Designing a minibinder for a TfoX N-terminal domain-containing protein

A phenylalanine on one of the target's loops nestles between the starting binder's sheet and first helix. The target is a TfoX N-terminal domain-containing protein from Pseudomonadota, and the binder has 94 residues. All structures and binding outcomes here are computed, not measured.

Target: MAQPYLDNLTALLERTAPDLGEGDVVECRHFFSGAATYVNGRIFMSLTPVGLALKLSETRRDALMAAGGTALRYFPKGPVKTDYVVLPETLTDAVIATLIVESAAYARAQPLPTKKTKTKARSRSGS

Starting binder: GDRLILERELDDEEDGFIKHLIITRTRSEDGKIIVWEVRLYLRERGSEEPFTLAVERYAVLTPEEAEIFLIELENFLQFIGFPLTEEEVELLSQ

This is the structural model for those sequences.
Amino acid sequence: MAQPYLDNLTALLERTAPDLGEGDVVECRHFFSGAATYVNGRIFMSLTPVGLALKLSETRRDALMAAGGTALRYFPKGPVKTDYVVLPETLTDAVIATLIVESAAYARAQPLPTKKTKTKARSRSGS
Amino acid sequence: GDRLILERELDDEEDGFIKHLIITRTRSEDGKIIVWEVRLYLRERGSEEPFTLAVERYAVLTPEEAEIFLIELENFLQFIGFPLTEEEVELLSQ
């Protein structure tokens, strides 16, 4: 039962009760060390060891970083997920609820990213 | 028993890293044990340095536990910007 991130993220949504609209499907999913929240299958919020992070516009991210937020870097020497901001710990639930609504709307509006890929899959029986 | 190896490289233009993922799933002959090995390597685009190992996960699981593991792996990979394709998910689910 070691899923504190999923439990905490779910409780946050229940506590803040953000108004995400009647036609939207919102769900939380856990992964190894963290959990994320999706709107209509699009990720927009995560809770991990580095904090509570939201996808938001550049203007909003800049404002939050000026107020104590930080960039989302999950791996210590790895990439920064530049479309997220880790929220300052000083924010009230009321402010967080407003940001969750803004984040879900922002995430729904974004185009899908384009990436280069190369895949190789193999199956073998050993003796 | 069988051994499935999935290997893919992603040049992530958004964060400036090249990500190299290797997943090995080995199923025992009687089907009672499934071993997952997951390695994710990272390198900054344009760097001449070797890839750095960011994730190394090894799990020895029952079939039921392995189904849960795959779900968690899918969610994790989506989170870090390396989503599995539908074909990859189908292959790993077999």
């Amino acid at each position: 039962m070691a899923q504190p991130y999923l439990d905490n993220l779910t409780a946050l949504l229940e506590r803040t009760a953000p108004d995400l609209g009647e036609g939207d499907v919102v769900e939380c999913r856990h992964f190894f060390s963290g959990a994320a929240t999706y709107v209509n299958g699009r990720i927009f919020m995560s809770l991990t060891p580095v904090g509570l992070a939201l996808k938001l516009s550049e203007t909003r991210r800049d404002a939050l970083m000026a107020a104590g937020g930080t960039a989302l870097r999950y791996f210590p020497k790895g990439p920064v997920k530049t479309d997220y901001v880790v929220l300052p710990e000083t924010l009230t639930d009321a402010v967080i609820a407003t940001l969750i609504v803004e984040s879900a709307a922002y995430a729904r509006a974004q185009p899908l990213p384009t990436k280069k890929t190369k895949t190789k899959a193999r199956s073998r029986s050993g003796s | 028993g069988d051994r499935l190896i999935l290997e893919r490289e992603l040049d992530d233009e958004e964060d400036g890293f090249i990500k190299h993922l290797i997943i090995t799933r080995t199923r025992s002959e009687d089907g009672k044990i499934i071993v997952w090995e997951v390695r994710l390597y990272l390198r900054e685009r344009g760097s001449e340095e070797p890839f750095t190992l960011a994730v190394e996960r090894y799990a020895v699981l029952t079939p039921e536990e392995a189904e849960i593991f795959l779900i968690e792996l899918e969610n994790f990979l989506q989170f870090i910007g390396f989503p599995l394709t539908e074909e990859e998910v189908e292959l790993l689910s077999q």

That phenylalanine is target Phe75. Each step modifies the current lead, initially the starting binder. Substituted residues always belong to the binder, and the residues they contact belong to the target.

Step 1. Arg8 rests on Thr119, Glu13 grazes Lys116, Glu88 has no steady partner, and Phe79 sits against Phe31, Ser46, Thr48 and Tyr74. Does Arg8Gln/Glu13Asn/Phe79Tyr/Glu88Leu leave affinity intact? Prediction: No, it drops sharply, and the binder cannot be placed reliably. The added hydroxyl may suit Phe79's pocket poorly, though any of the substitutions could contribute.

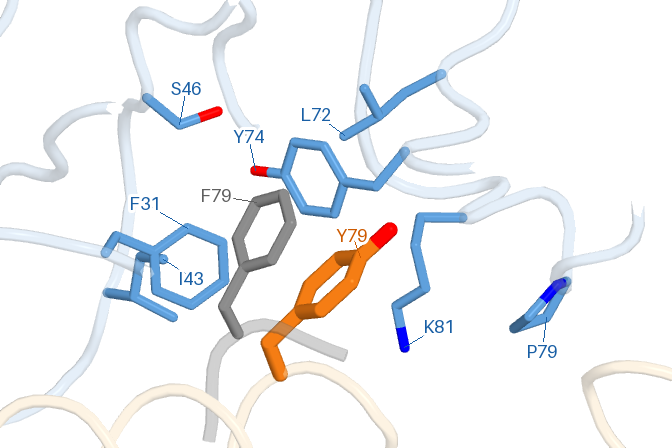
Phe79Tyr (old side chain gray, new orange) is shown with target residues in blue, including Phe31, Ser46 and Tyr74. Dashes in these pictures mark polar contacts in a single prediction; the description keeps to bonds found in a majority of the models.

Step 2. Ile5 brushes Arg122, with which Glu7 forms a salt bridge. Does Ile5Leu/Glu7Gln make a better binder? Prediction: No, a worse one. Leu5 skims Arg122 and Ser123, and Gln7 only grazes Lys120 and Ala121. Losing the charge pair is a plausible cause.

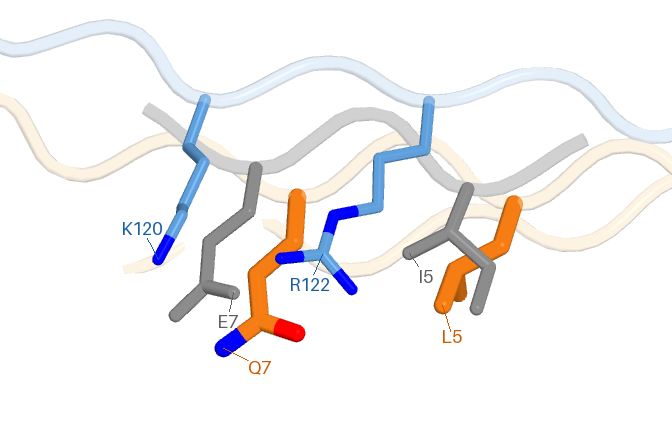
Ile5Leu/Glu7Gln is shown beside target Lys120 and Arg122.

Step 3. Arg3 grazes Arg124, and Phe17 lies against Gly78 and Pro79. How does Arg3Phe/Phe17Leu affect binding strength? Prediction: It decreases greatly, leaving no dependable model of the complex. Leucine may cover this glycine-proline loop less well than a flat ring does.

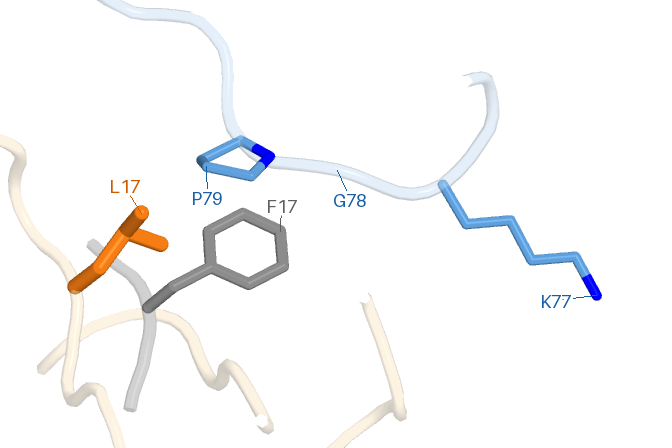
Phe17Leu is shown beside target Lys77, Gly78 and Pro79.

Step 4. Arg3 lies near Arg124, and Leu40, in the third strand, meets Phe75. Would you regret ordering Arg3Lys/Leu40Val? Prediction: Probably; binding gets much worse, and the binder's position is uncertain. The first substitution preserves charge, so valine's shorter reach is the likelier problem.

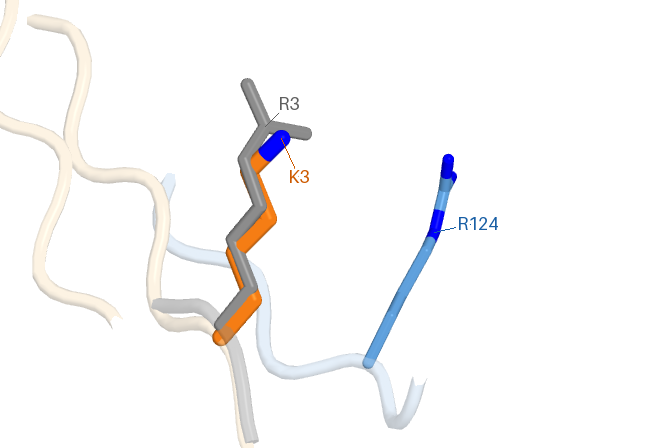
Arg3Lys, overlaid on the current lead's pose, is shown near target Arg124.

Step 5. Asp2 has no steady partner, Glu7 pairs with Arg122, Phe17 covers Gly78 and Pro79, and Ala54 meets Phe75. What would you expect from Asp2Gln/Glu7Gly/Phe17Leu/Ala54Ser? Prediction: Expect much weaker binding, with no clear docking arrangement. Removing a charge and a ring while putting a hydroxyl beside target Phe75 may all contribute.

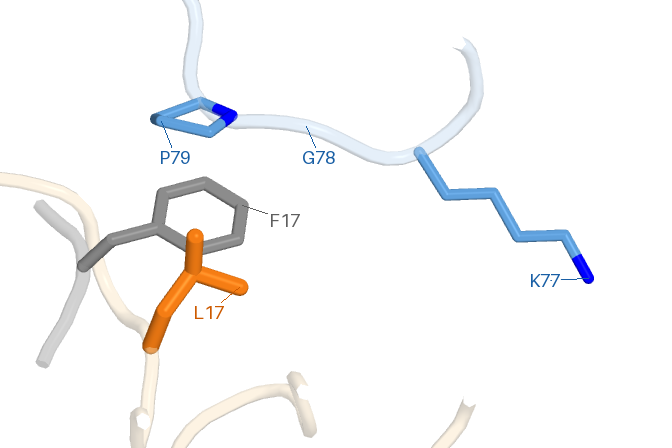
Phe17Leu is shown with target Lys77, Gly78 and Pro79.

Step 6. Ile5 and Glu9 brush Arg122 and Lys118, respectively. In the first helix, Asn75 contacts Arg29, Phe31 and the His30 backbone, and Phe79 occupies its pocket. What does Ile5Trp/Glu9His/Asn75Tyr/Phe79Tyr do to affinity? Prediction: It falls steeply, and no trustworthy complex emerges. Phe79Tyr recurs from step 1, but again is not isolated.

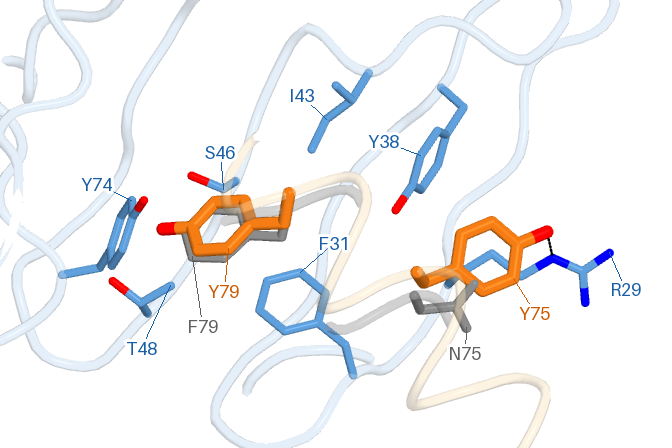
Asn75Tyr/Phe79Tyr is shown with target Arg29, Phe31, Tyr38 and Tyr74.

Step 7. Ala54 touches Phe75, and Phe79 lies against Phe31 and Tyr74. Does Ala54Leu/Phe79Tyr preserve affinity? Prediction: No, it drops sharply, and placement is unreliable. Both substitutions add bulk at contact sites, so crowding is possible.

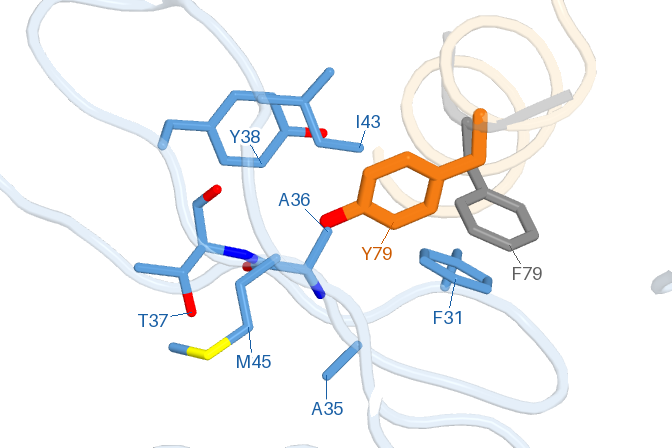
Phe79Tyr, overlaid on the current lead's pose, is shown with target Phe31, Tyr38 and Ile43.

Step 8. Leu73 meets Phe32, and Phe79 reaches Phe31, Ser46, Thr48 and Tyr74. Does Leu73Met/Phe79Met improve the binder? Prediction: No, it makes it worse. Met73 keeps Phe32, while Met79 keeps Phe31 and Tyr74 but trades Ser46 and Thr48 for Ile43. Binder Leu40 also loses Phe75. A flexible chain probably fills the pocket less well than a ring.

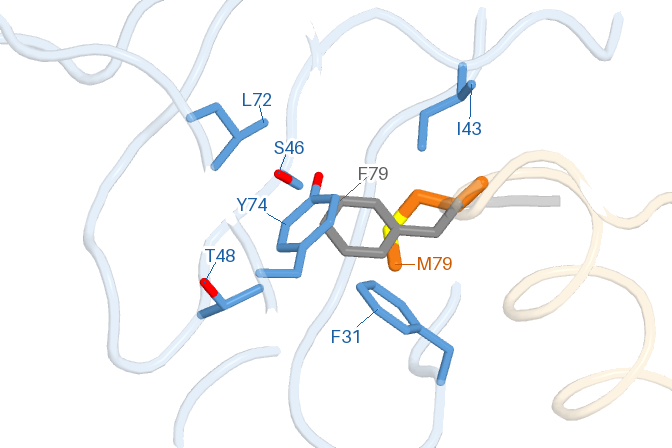
Phe79Met is shown among target Phe31, Ile43, Ser46, Thr48 and Tyr74.

Step 9. Glu9 grazes Lys118, Asp15 and Phe17 touch Pro79, and Phe79 sits in its pocket. How does Glu9Trp/Asp15Phe/Phe17Leu/Phe79Leu affect binding strength? Prediction: It decreases greatly, with no convincing bound arrangement. Replacing both contacting rings with leucine may remove too much packing surface.

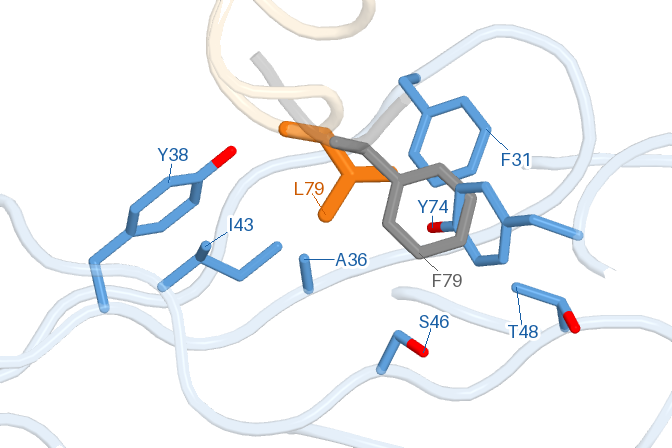
Phe79Leu is shown among target Phe31, Ser46, Thr48 and Tyr74.

Step 10. Arg57 lies against Phe32, and Glu88 has no regular contact. Would ordering Arg57Glu/Glu88Gln be cause for regret? Prediction: Probably; binding gets worse. Glu57 still meets Phe32, and Gln88 brushes Thr119. An aromatic face may prefer arginine's positive charge to a carboxylate.

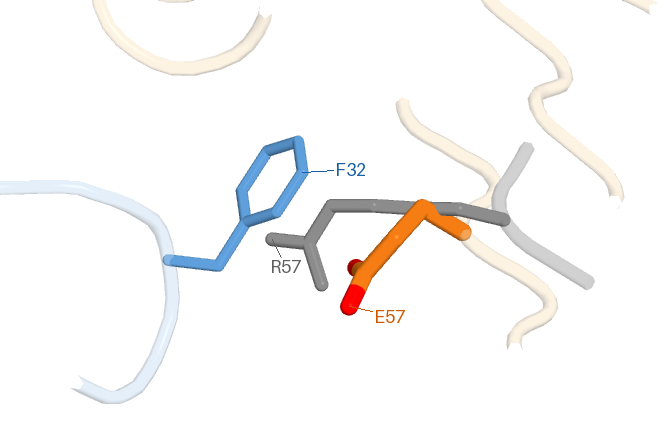
Arg57Glu is shown beside target Phe32.

Step 11. Leu10 rests on Thr117, and Phe69 on Phe32. What would you expect from Leu10Lys/Phe69Tyr? Prediction: Weaker binding is likely. Tyr69 retains Phe32, but Lys10 only skims Lys116 and Thr117, which suggests that lost leucine packing is the cost.

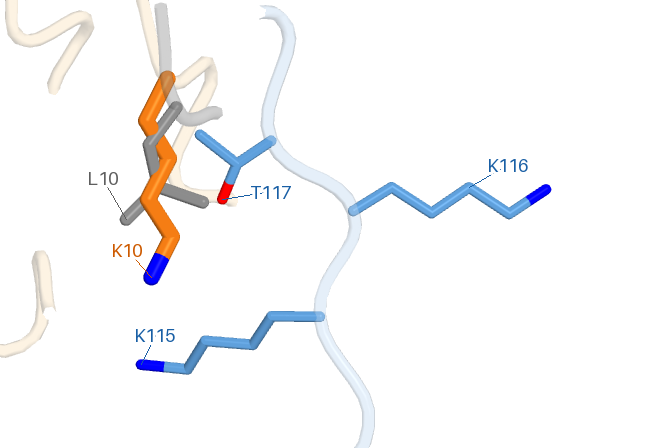
Leu10Lys is shown with target Lys115, Lys116 and Thr117.

Step 12. Leu6 has no steady partner, and Phe17, in the second strand, covers Gly78 and Pro79. What does Leu6Ile/Phe17Trp do to affinity? Prediction: Affinity increases, and this design becomes the current lead. Trp17 extends its contact to Lys77, Ile6 grazes Thr119 through Ala121, and binder Gly1 and Asp2 engage the target's tail. The broader ring probably covers the loop better, although the two substitutions are not separated.

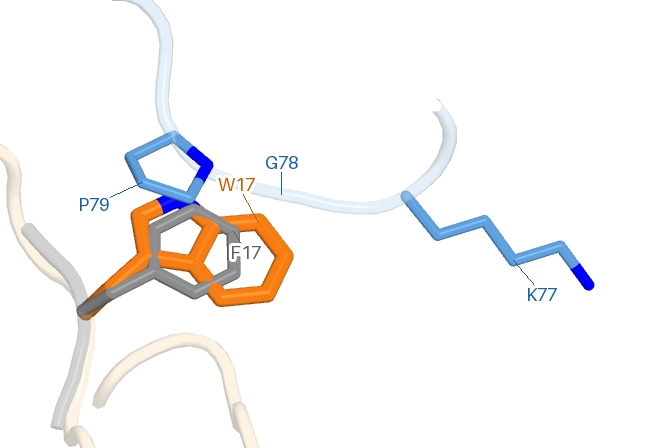
Phe17Trp is shown beside target Lys77, Gly78 and Pro79.

Step 13. Arg8 now lies against Thr117 and Thr119, while His20 has no lasting contact. Does Arg8Leu/His20Arg leave affinity unchanged? Prediction: No, it increases, and both substitutions join the current lead. Leu8 meets Lys118 and Lys120, and Arg20 has no steady partner. The binder's first strand loses some contacts at its tip but gains backbone hydrogen bonds to Ala121, Arg124 and Gly126. Removing a positive charge may ease pairing with this basic tail.

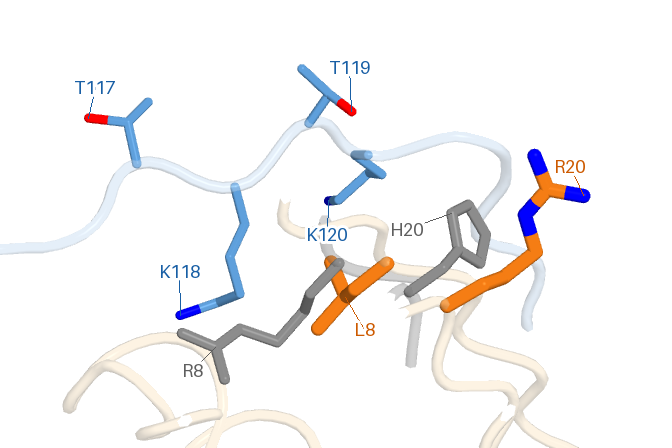
Arg8Leu/His20Arg is shown with target Thr117 through Lys120.

Step 14. Ala54 touches Phe75, and Phe76 sits among Phe31, Phe32 and Tyr74. Does Ala54Gln/Phe76Asn make a better binder? Prediction: No, a far worse one. Gln54 reaches Phe75 and Lys77, but Asn76 loses Tyr74, and binder Arg57 loses Phe32. Polar amides probably suit this aromatic patch poorly.

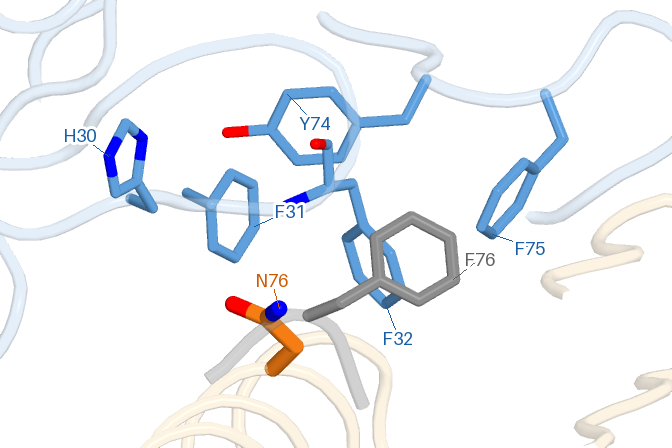
Phe76Asn is shown among target Phe31, Phe32, Tyr74 and Phe75.

Step 15. Phe69 contacts Phe32, and Leu84 brushes Lys118. How does Phe69Leu/Leu84Glu affect binding strength? Prediction: It decreases greatly, and the binding geometry is unresolved. Lost ring-to-ring packing may be responsible, though the new loop charge could matter too.

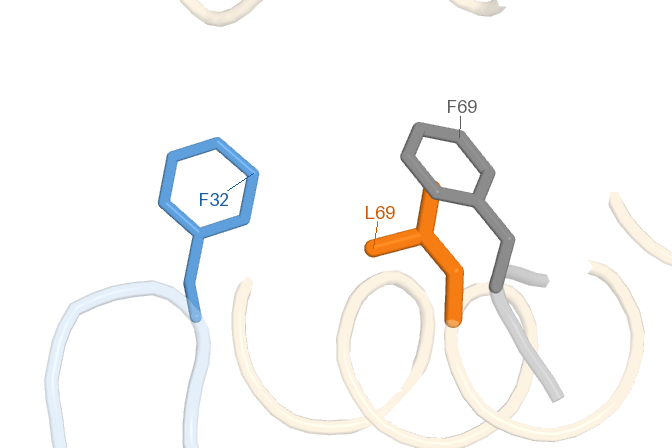
Phe69Leu is shown beside target Phe32.

Step 16. In the loop between the binder's helices, Gly81 grazes Lys81 and Lys116, and Leu84 grazes Lys118. Would you regret ordering Gly81Tyr/Leu84Trp? Prediction: Probably; binding gets worse. Tyr81 only skims Lys116, Trp84 only skims Lys118, and binder Asn75 loses Phe31. The loop may need glycine's backbone freedom.

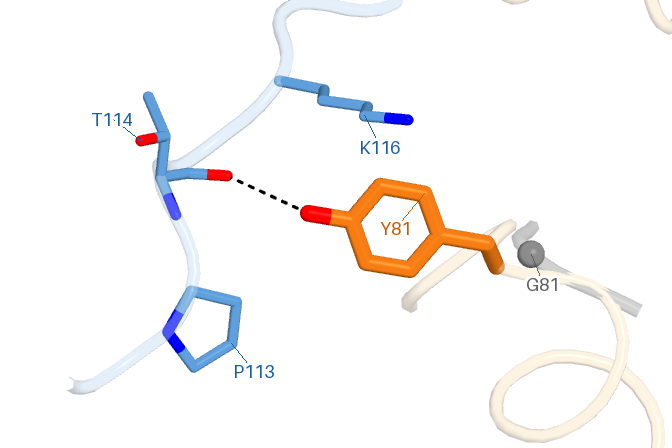
Gly81Tyr is shown with target Pro113, Thr114 and Lys116.

Step 17. Thr52 has no steady partner, Val55 meets Phe75, Phe69 meets Phe32, and Asn75 contacts Arg29, His30 and Phe31. What would you expect from Thr52Asp/Val55Phe/Phe69Tyr/Asn75Tyr? Prediction: Expect stronger binding; this becomes the current lead. Asp52 brushes Lys77, Phe55 bridges Phe32 and Phe75, and Tyr69 keeps Phe32. Tyr75 hydrogen-bonds to Arg29 and lies against Phe31 and Tyr38. Wider aromatic packing is a likely reason. Both tyrosines appeared in earlier losses, so a losing combination need not rule out its members.

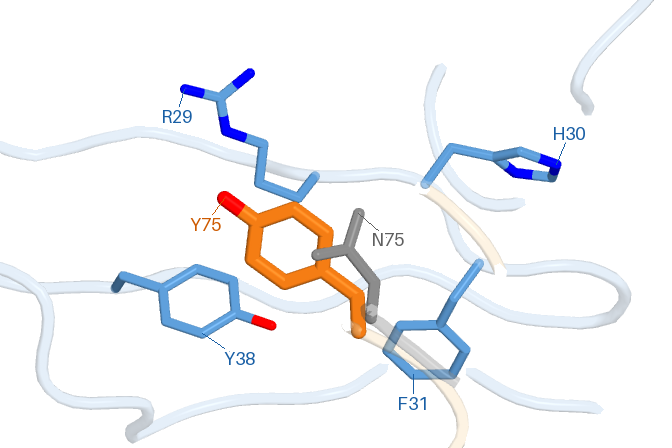
Asn75Tyr is shown with target Arg29, His30, Phe31 and Tyr38.

Step 18. Arg3 and Leu4 skim the tail around Arg124, Leu40 meets Phe75, and Glu88 now forms a salt bridge with Lys118. What does Arg3Lys/Leu4Trp/Leu40Val/Glu88Phe do to affinity? Prediction: Affinity decreases. Lys3 grazes Arg124 and Trp4 settles against Ser123, but Val40 and Phe88 have no steady partners. The lost packing and salt bridge probably outweigh the new contacts.

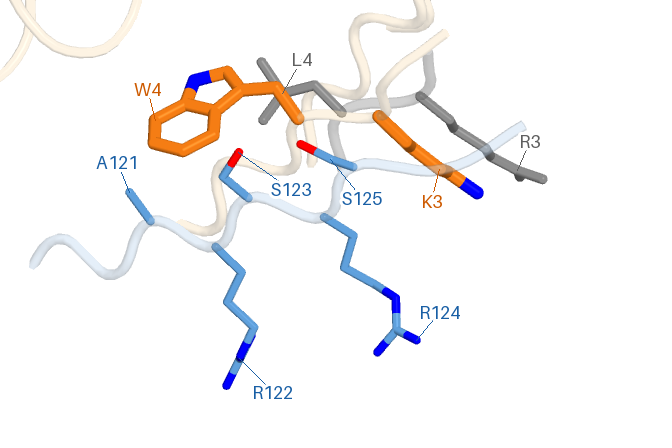
Arg3Lys/Leu4Trp is shown with target Ala121 through Ser125.

Step 19. Leu8 rests on Lys118, Glu14 pairs with Lys116, and Phe76 and Phe79 both engage Phe31 and Tyr74. Does Leu8Ile/Glu14Lys/Phe76His/Phe79Arg leave affinity intact? Prediction: No, it drops sharply, and the binder has no reliable placement. Charge reversal near the basic tail and polar groups in the aromatic patch are both plausible causes.

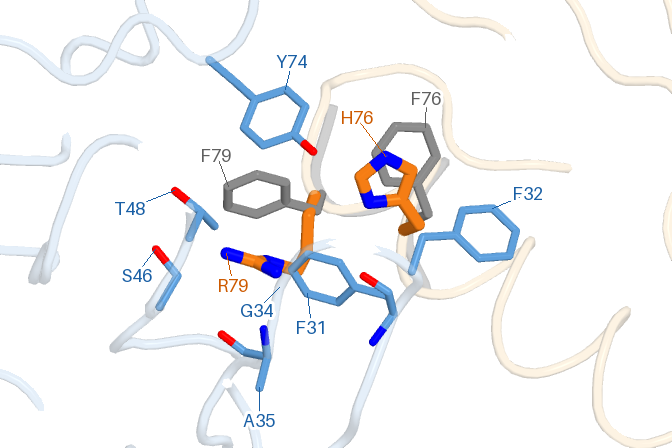
Phe76His/Phe79Arg, overlaid on the current lead's pose, is shown with target Phe31, Phe32 and Tyr74.

The best design comes from step 17 and is predicted to bind far better than the start, with a confidently modelled interface. It carries Leu6Ile/Arg8Leu/Phe17Trp/His20Arg/Thr52Asp/Val55Phe/Phe69Tyr/Asn75Tyr.

Final binder: GDRLIIELELDDEEDGWIKRLIITRTRSEDGKIIVWEVRLYLRERGSEEPFDLAFERYAVLTPEEAEIYLIELEYFLQFIGFPLTEEEVELLSQ

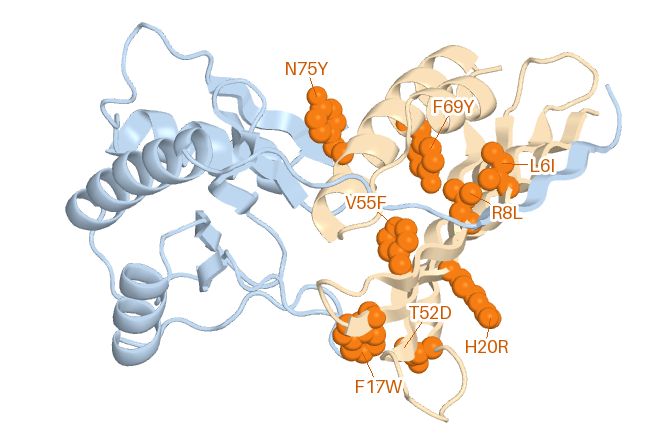
The final complex shows the target in pale blue and the binder in pale orange, with side chains that differ from the start as orange spheres.

Substitutions always came in groups, so preferences at single positions are inferences. The predictions favor broad aromatic and hydrophobic coverage of target Phe31, Phe32, Tyr74 and Phe75. The binder's first helix supplies Phe76 and Phe79, supported by a ring at 69, Leu73, Tyr75 and Ile80. Its sheet adds Leu40, Leu42, a small Ala54, Phe55 and Arg57, with Trp17 covering target Lys77 through Pro79.

Along the target's basic tail, the predictions favor backbone pairing with the binder's first strand, leucines at binder positions 8 and 10, and acidic side chains at 12, 14 and 88 facing target Lys116 and Lys118. They argue against positive charges at binder positions 8, 10 and 14, smaller side chains at 17, 40 and 69, polar ones at 76, and bulky rings at 81 and 84. Every design that replaces binder Phe79, even with tyrosine, is predicted to bind worse.